Nanobody design against a Streptomycetaceae methyltransferase DNA-binding domain protein

The target was a Streptomycetaceae protein containing a methylated-DNA-[protein]-cysteine S-methyltransferase DNA-binding domain. Its site was mostly helical, with an acidic stretch on one side and small and hydrophobic residues on the other.

Target sequence: MTDSGTDDGEGALPPFAESVLDLTERIPPGRVMTYGDVAEYLGEGGPRQVGRVMALYGGAVPWWRVIRADGALLPGHEQRALARYREEGTPLRSTAGRGPARGSRAAEDLPRVDLKLARWDGR

Starting nanobody: EVQLVESGGGLVRAGGSLRLSCAASLRDSNLRISRMGWFRQDPGKEREFVAAITMYSGITSYPDSVKGRFTISKDNARNAVYLQMNNLKPEDTAVYYCAVLVFRIGGLDTEEYWGQGTQVTVSS

The two are predicted to dock like this:
Amino acid sequence: MTDSGTDDGEGALPPFAESVLDLTERIPPGRVMTYGDVAEYLGEGGPRQVGRVMALYGGAVPWWRVIRADGALLPGHEQRALARYREEGTPLRSTAGRGPARGSRAAEDLPRVDLKLARWDGR
Amino acid sequence: EVQLVESGGGLVRAGGSLRLSCAASLRDSNLRISRMGWFRQDPGKEREFVAAITMYSGITSYPDSVKGRFTISKDNARNAVYLQMNNLKPEDTAVYYCAVLVFRIGGLDTEEYWGQGTQVTVSS
């Protein structure tokens, strides 16, 4: 890189993707942002565009800290997300029901992130 | 698919300094590095974490044993990381290994790759 001005040299990621990943890395343990929160903070794009970045590049960052507005765990990765929330002390809220015989299907029976307590304001 | 080249080790007296370097070569265009770091190991013991840096945001971490003496930095253009080690002590003597976490675009999983190690010896 002969002219190393603003180029950080990482695989030539689009600038929006880099901004999303950078912000995601800065969300403190135990806190979250919604996809819409990220777009609003950056002043660019919308929740769908943030979601696309996370789908492509989420392996680089604490992806479990960027979530849906309803607090639902990431489909297909619920156990992984839950383990991270427990490790980080992320506030969760239970869904209705008790005991192992209750419909223990993934999303309907799993806790959700408690956005009232876990949402990070960017500071 | 991933090759690491470490350098910068050697023999130095207590109180001295060394700078380690590690560069990663990715042979698949769908791979990206999420973070890089250094570990060290005495013979017969488990590897000890020394320093890490995230490749996108540059967030660093260190254990208390090296905090204030060691500084990790990155060069994204070269997929490289550097460890500046100051005020070295005999207990810093170890083989130092570069480690890299790599992910594939479209996935959430990471794979861990290790260098072959470079010897750092700090004499009294």

Numbering ran sequentially along each chain, without an antibody scheme, and all replacements were in the nanobody. Every structure and binding effect here was predicted by computer, not measured.

The first mutant changed S to M at position 34 and T to I at position 110, and its modelled interaction was much weaker. S34 in CDR1 had rested against target A60, while T110 in CDR3 only grazed target G59. No reliable pose emerged, so crowding by the larger side chains was only a guess.

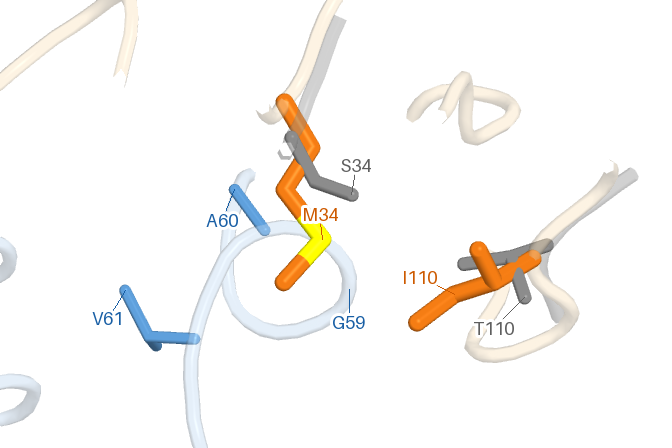
S to M at 34 and T to I at 110 (old side chains gray, new orange), with target G59, A60 and V61 in blue. In every panel, a dashed line is a polar contact in that particular model; the text goes by what most predictions agree on, which may be fewer bonds.

Changing I to A at position 105 and L to S at position 108 gave a much weaker predicted binder. In CDR3, I105 had covered target L56 and Y57, and L108 had lain against target G58, W63 and H77. The mutant could not be placed confidently, plausibly because both replacements removed hydrophobic surface.

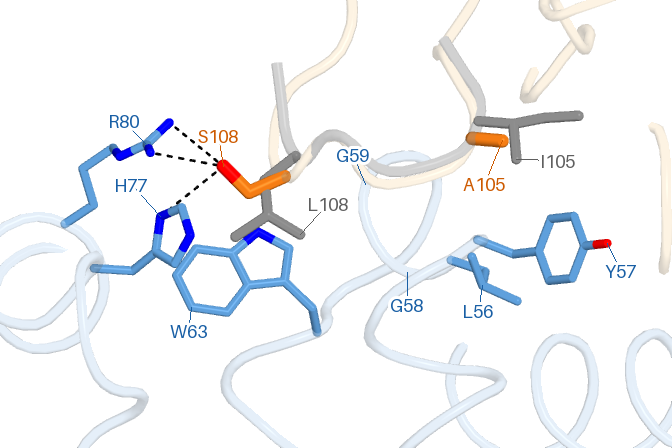
L to S at 108 and I to A at 105, with target L56, Y57, W63 and H77.

With S to A at position 34, F to D at position 103 and G to R at position 106, the modelled interaction weakened sharply. F103 had covered target Y57, G59 and A60, and G106 had a backbone hydrogen bond to target L56. There was no dependable pose, though a charge on that largely nonpolar patch seemed a likely cost.

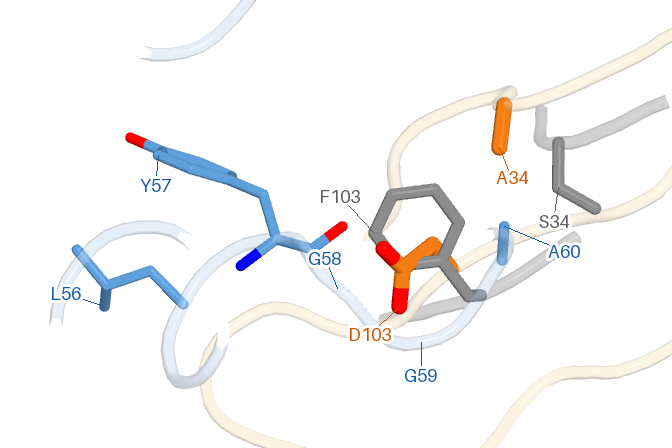
F to D at 103 and S to A at 34, with target residues L56 through A60.

Next came G to T at position 58, L to F at position 108 and T to S at position 110, and the modelled interaction got stronger. F108 kept the leucine's neighbours and also reached target M54 and L74, while its backbone hydrogen bond moved from target R80 to W63. T58 in CDR2 now brushed target D22, and S110 still only grazed target G59. A ring filling the pocket better was the likeliest explanation, though it was not isolated. This became the working design.

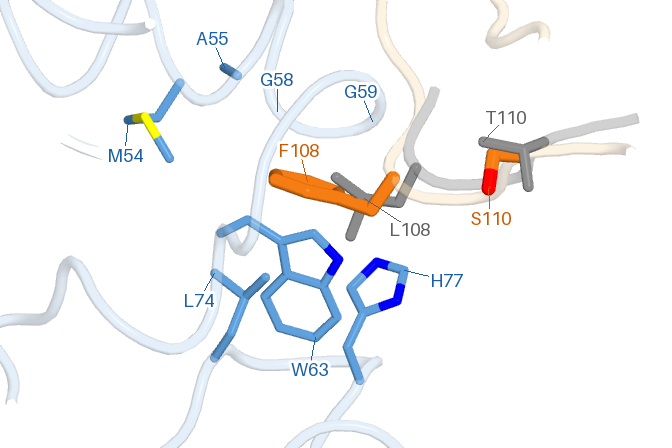
L to F at 108 and T to S at 110, with target M54, G59, W63, L74 and H77.

The mutant with G to S at position 107 and F to Y at position 108 was expected to be a stronger binder. S107 kept the glycine's backbone hydrogen bond to target G59. Y108 additionally touched target A55, and its backbone bonded to both target W63 and R80. Serine may have steadied the loop, or tyrosine may have fitted better. Both were carried into the working design.

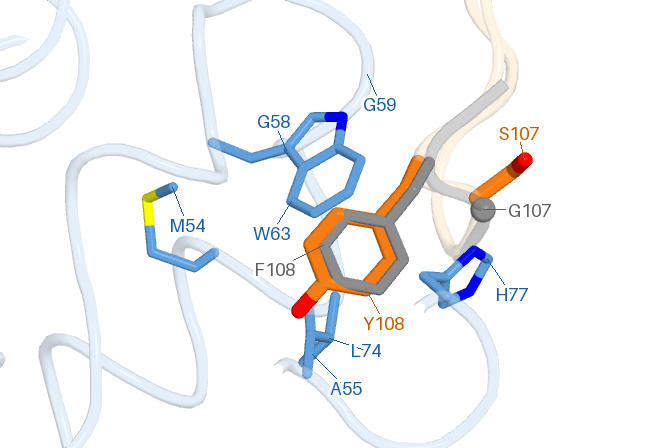
F to Y at 108 and G to S at 107, with target M54, A55, G59 and W63.

F to W at position 103 with Y to F at position 108 made the modelled interaction far weaker. Both rings kept the same partners, and nanobody T54 even gained packing against target E25. The contacts did not explain the drop, though tryptophan may have been too bulky.

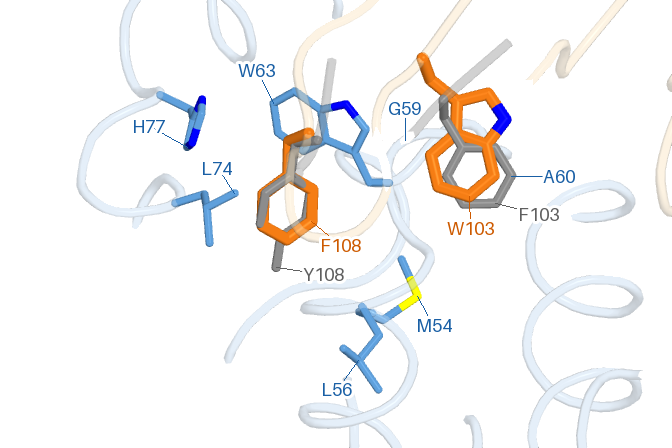
Y to F at 108 and F to W at 103, with target G59, A60, W63 and H77.

After Y to F at position 56 and T to V at position 58, a weaker binder was expected. In CDR2, F56 lay against target L13, L21 and A60 just as tyrosine had, and position 58 had no lasting contact before or after. Each replacement removed a hydroxyl, but no lost contact accounted for the result.

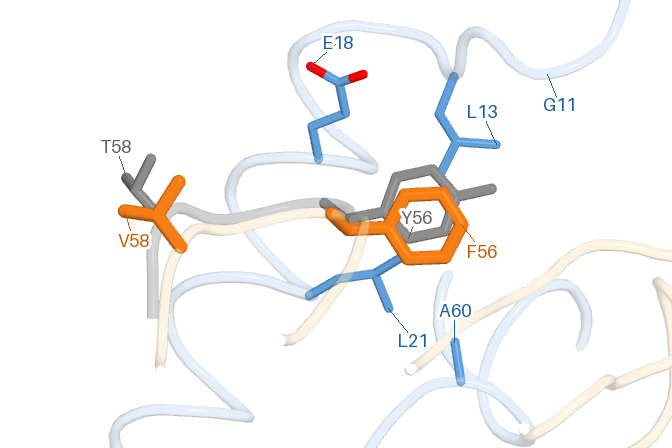
Y to F at 56 and T to V at 58, with target L13, L21 and A60.

Combining S to P at position 29, Y to F at position 56 and S to G at position 107 weakened the modelled interaction. P29 in CDR1 lost a faint touch on target E10, F56 kept its neighbours, and G107 still bonded to the backbone of target G59. Glycine may have loosened CDR3, though the contacts showed little.

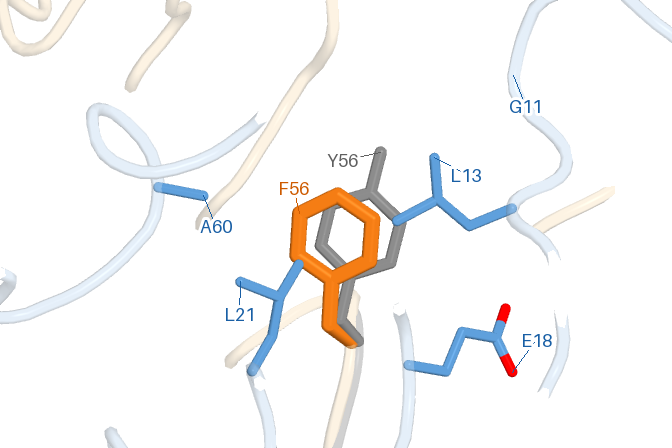
Y to F at 56, with target L13, E18, L21 and A60.

Y to V at position 56, S to D at position 57 and G to P at position 106 produced a far weaker predicted binder. No trustworthy pose was found, and each replacement was suspect. Valine removed the ring over target L13 and L21, aspartate put a like charge where serine had met target D22, and proline lacked the backbone NH that might have bonded to target L56.

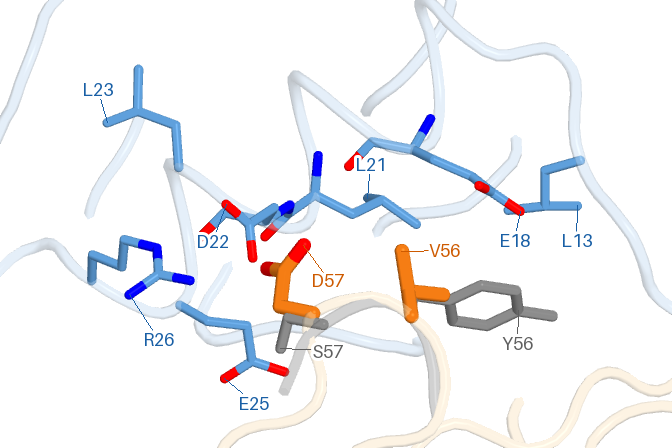
Y to V at 56 and S to D at 57, laid onto the working design's pose, with target L21, D22 and E25.

The modelled interaction became much weaker with S to P at position 34, Y to K at position 56 and F to L at position 103. All the original residues had touched target A60, and the mutant had no convincing pose. Losing the rings around that alanine could have been responsible, as could proline distorting CDR1.

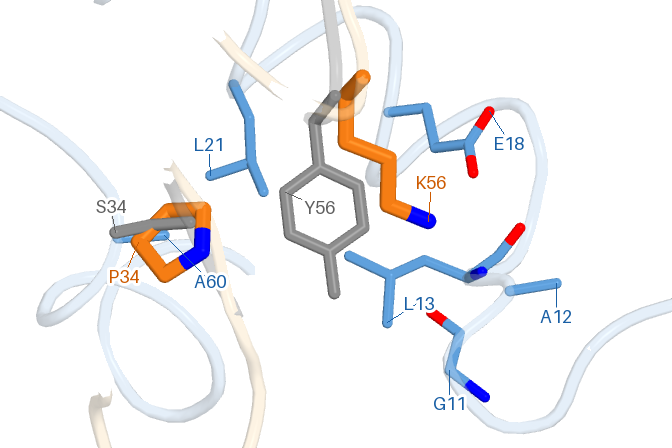
Y to K at 56 and S to P at 34, laid onto the working design's pose, with target L13, L21 and A60.

A mutant carrying S to H at position 57 and S to L at position 107 was expected to be a much weaker binder. H57 still met target D22, L107 kept the backbone bond to target G59, and Y108 gained a hydrogen bond to the backbone of target M54. The contacts left the loss unexplained, although both replacements added bulk.

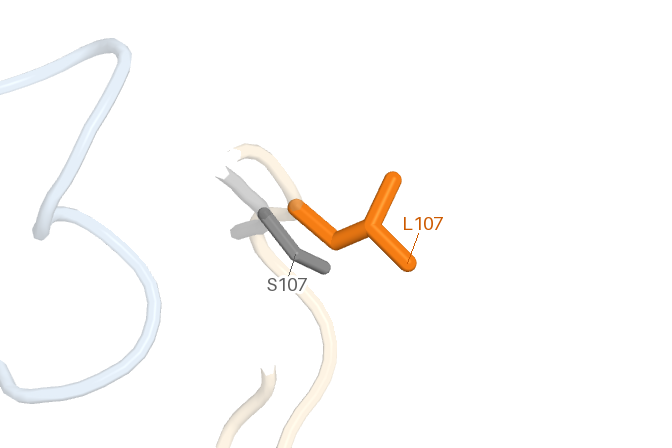
S to L at position 107 of the nanobody.

S to P at position 29, T to I at position 54 and Y to F at position 56 left the modelled interaction about unchanged. P29 lost the touch on target E10, while I54 pressed against target E25, which threonine had only skimmed. F56 kept target L21 and A60 but traded L13 for E25 and V61. Gains and losses may have cancelled, and the working design stayed.

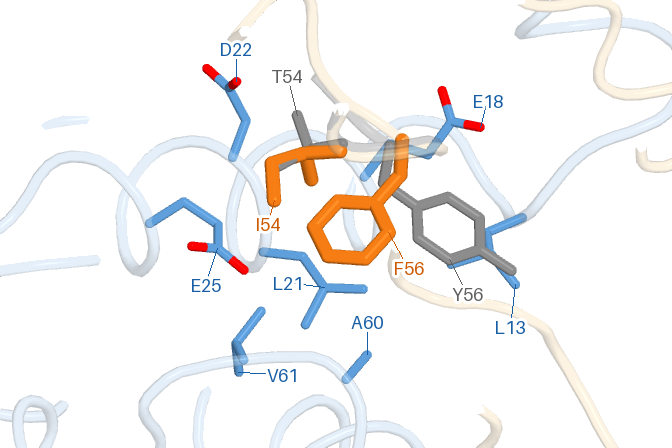
Y to F at 56 and T to I at 54, with target L13, L21, E25 and V61.

With S to A at position 29 and R to K at position 104, predicted binding was much the same. A29 gave up the slight contact with target E10, and K104 grazed target L56 as arginine had. Both positions appeared peripheral, and neither replacement was kept.

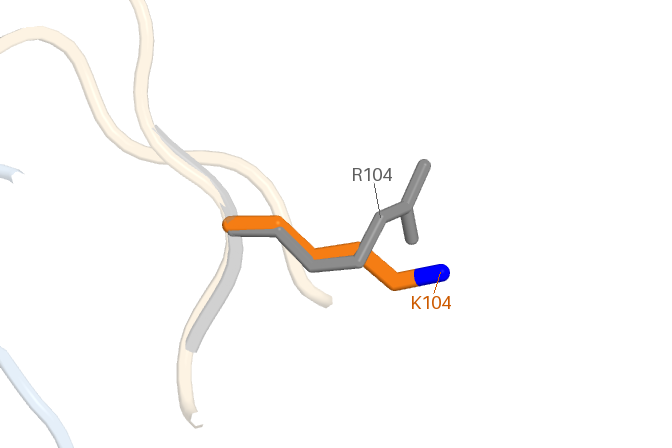
R to K at position 104 of the nanobody.

R to K at position 32, R to K at position 35 and Y to F at position 108 made little difference to the modelled interaction. In CDR1, K32 touched target G11 more lightly, and K35 preserved the salt bridge to target E25. F108 matched the tyrosine's contacts. The mutant was not adopted, but it suggested that the hydroxyl at 108 was dispensable, casting more suspicion on the earlier W103.

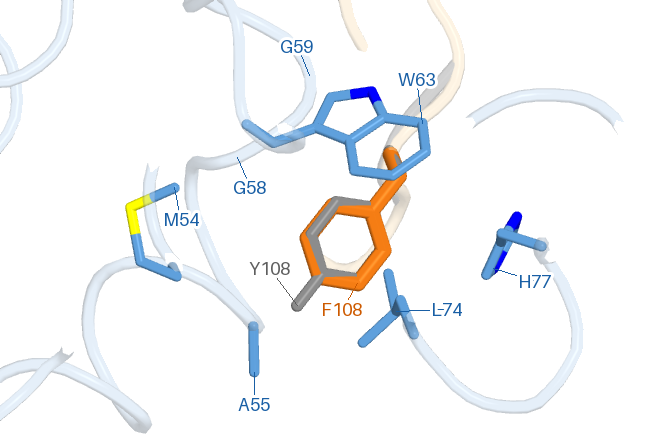
Y to F at 108, with target M54, W63, L74 and H77.

R to K at position 32, I to R at position 59 and S to G at position 107 gave a weaker predicted binder. Isoleucine had leaned on target E25, whereas R59 formed a salt bridge with target D22 but sat beside the like-charged target R26. Nanobody S57 lost its contact with D22, K32 only brushed target G11 and L13, and G107 kept its backbone bond. Repulsion or a looser CDR3 may have outweighed the new bridge.

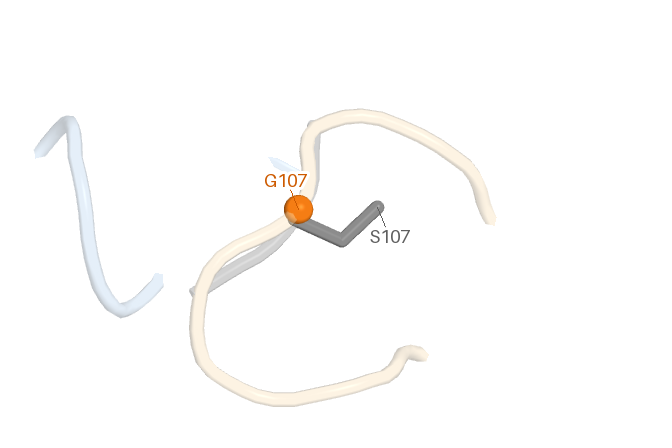
S to G at position 107 of the nanobody.

Changing R to Y at position 32 and T to Y at position 58 made the modelled interaction weaker. Y32 rested on target G11 as arginine had, and Y58, like threonine, found no stable partner. The contacts offered no reason, though losing a positive charge near an acidic surface might have mattered.

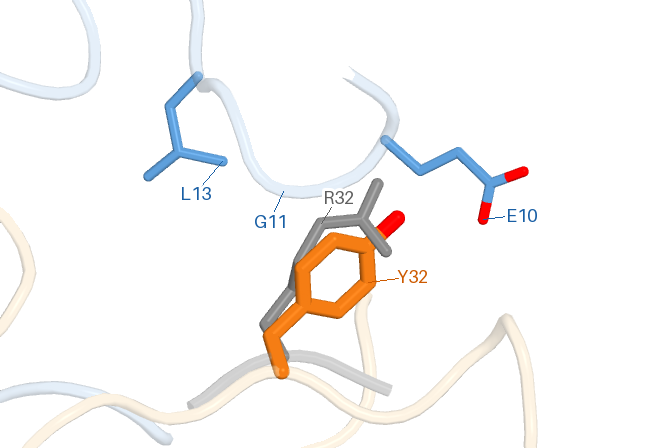
R to Y at 32, with target E10, G11 and L13.

For F to W at position 103 with G to K at position 106, the expectation was a weaker binder. W103 kept its partners, and K106 added packing on target L56 while retaining the backbone bond. However, nanobody I105 lost target Y57, and nanobody I59 took over target D22 from S57. The added bulk may have shifted the fit.

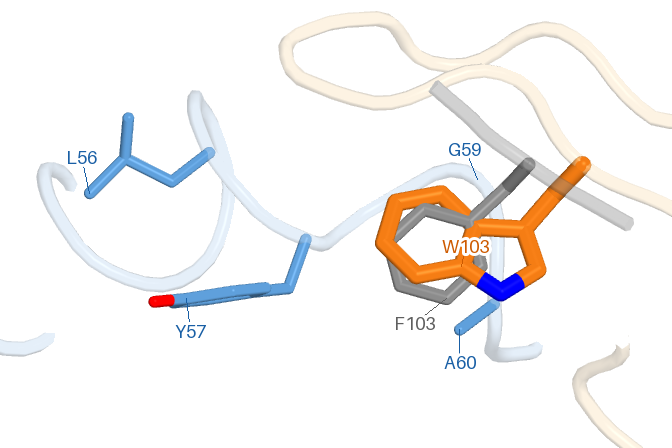
F to W at 103, with target L56, Y57, G59 and A60.

The modelled interaction got weaker with S to Q at position 29, Y to F at position 56 and I to L at position 59. Q29 lost the touch on target E10, F56 kept its neighbours, and L59 lay against target R26 instead of E25. That shift or the missing hydroxyl at 56 could have contributed.

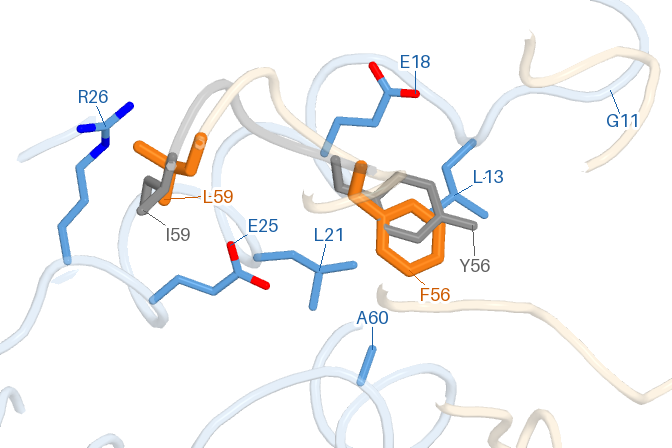
Y to F at 56 and I to L at 59, with target L21, E25 and R26.

The best design was therefore the working design with T58, S107, Y108 and S110. It was expected to be a far stronger binder than the start, with moderate confidence in its predicted interface.

Final nanobody: EVQLVESGGGLVRAGGSLRLSCAASLRDSNLRISRMGWFRQDPGKEREFVAAITMYSTITSYPDSVKGRFTISKDNARNAVYLQMNNLKPEDTAVYYCAVLVFRIGSYDSEEYWGQGTQVTVSS

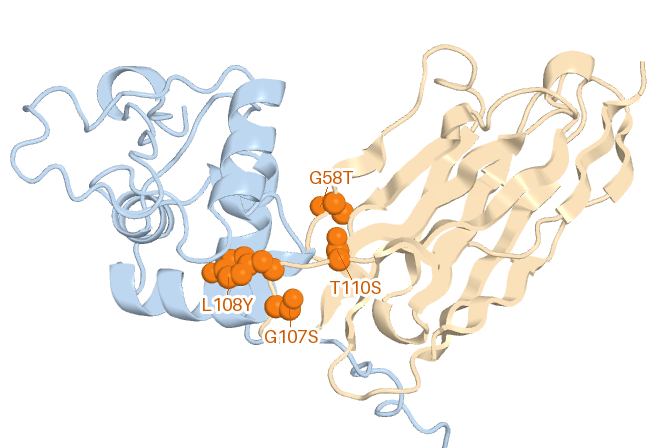
The final complex, with the target pale blue, the nanobody pale orange and side chains differing from the start as orange spheres.

Overall, the predictions favored an aromatic ring, Y or F, at nanobody position 108, in the pocket formed by target M54, W63, L74 and H77. They favored F103 and I105 over target L56, Y57 and A60, small G106 and S107 along the target backbone, and Y56 against target L13 and L21, where F at best broke even. The best model also paired a positive residue at 35 with target E25 and D109 with target R80, and kept S34, S57 and I59.

Since replacements always came in groups, the things to avoid were inferences. The predictions disfavored stripping hydrophobic side chains from 56, 105 or 108, swapping F103 for either a larger or a smaller residue, enlarging 34, 57, 106 or 107, and placing like charges beside target D22 or R26.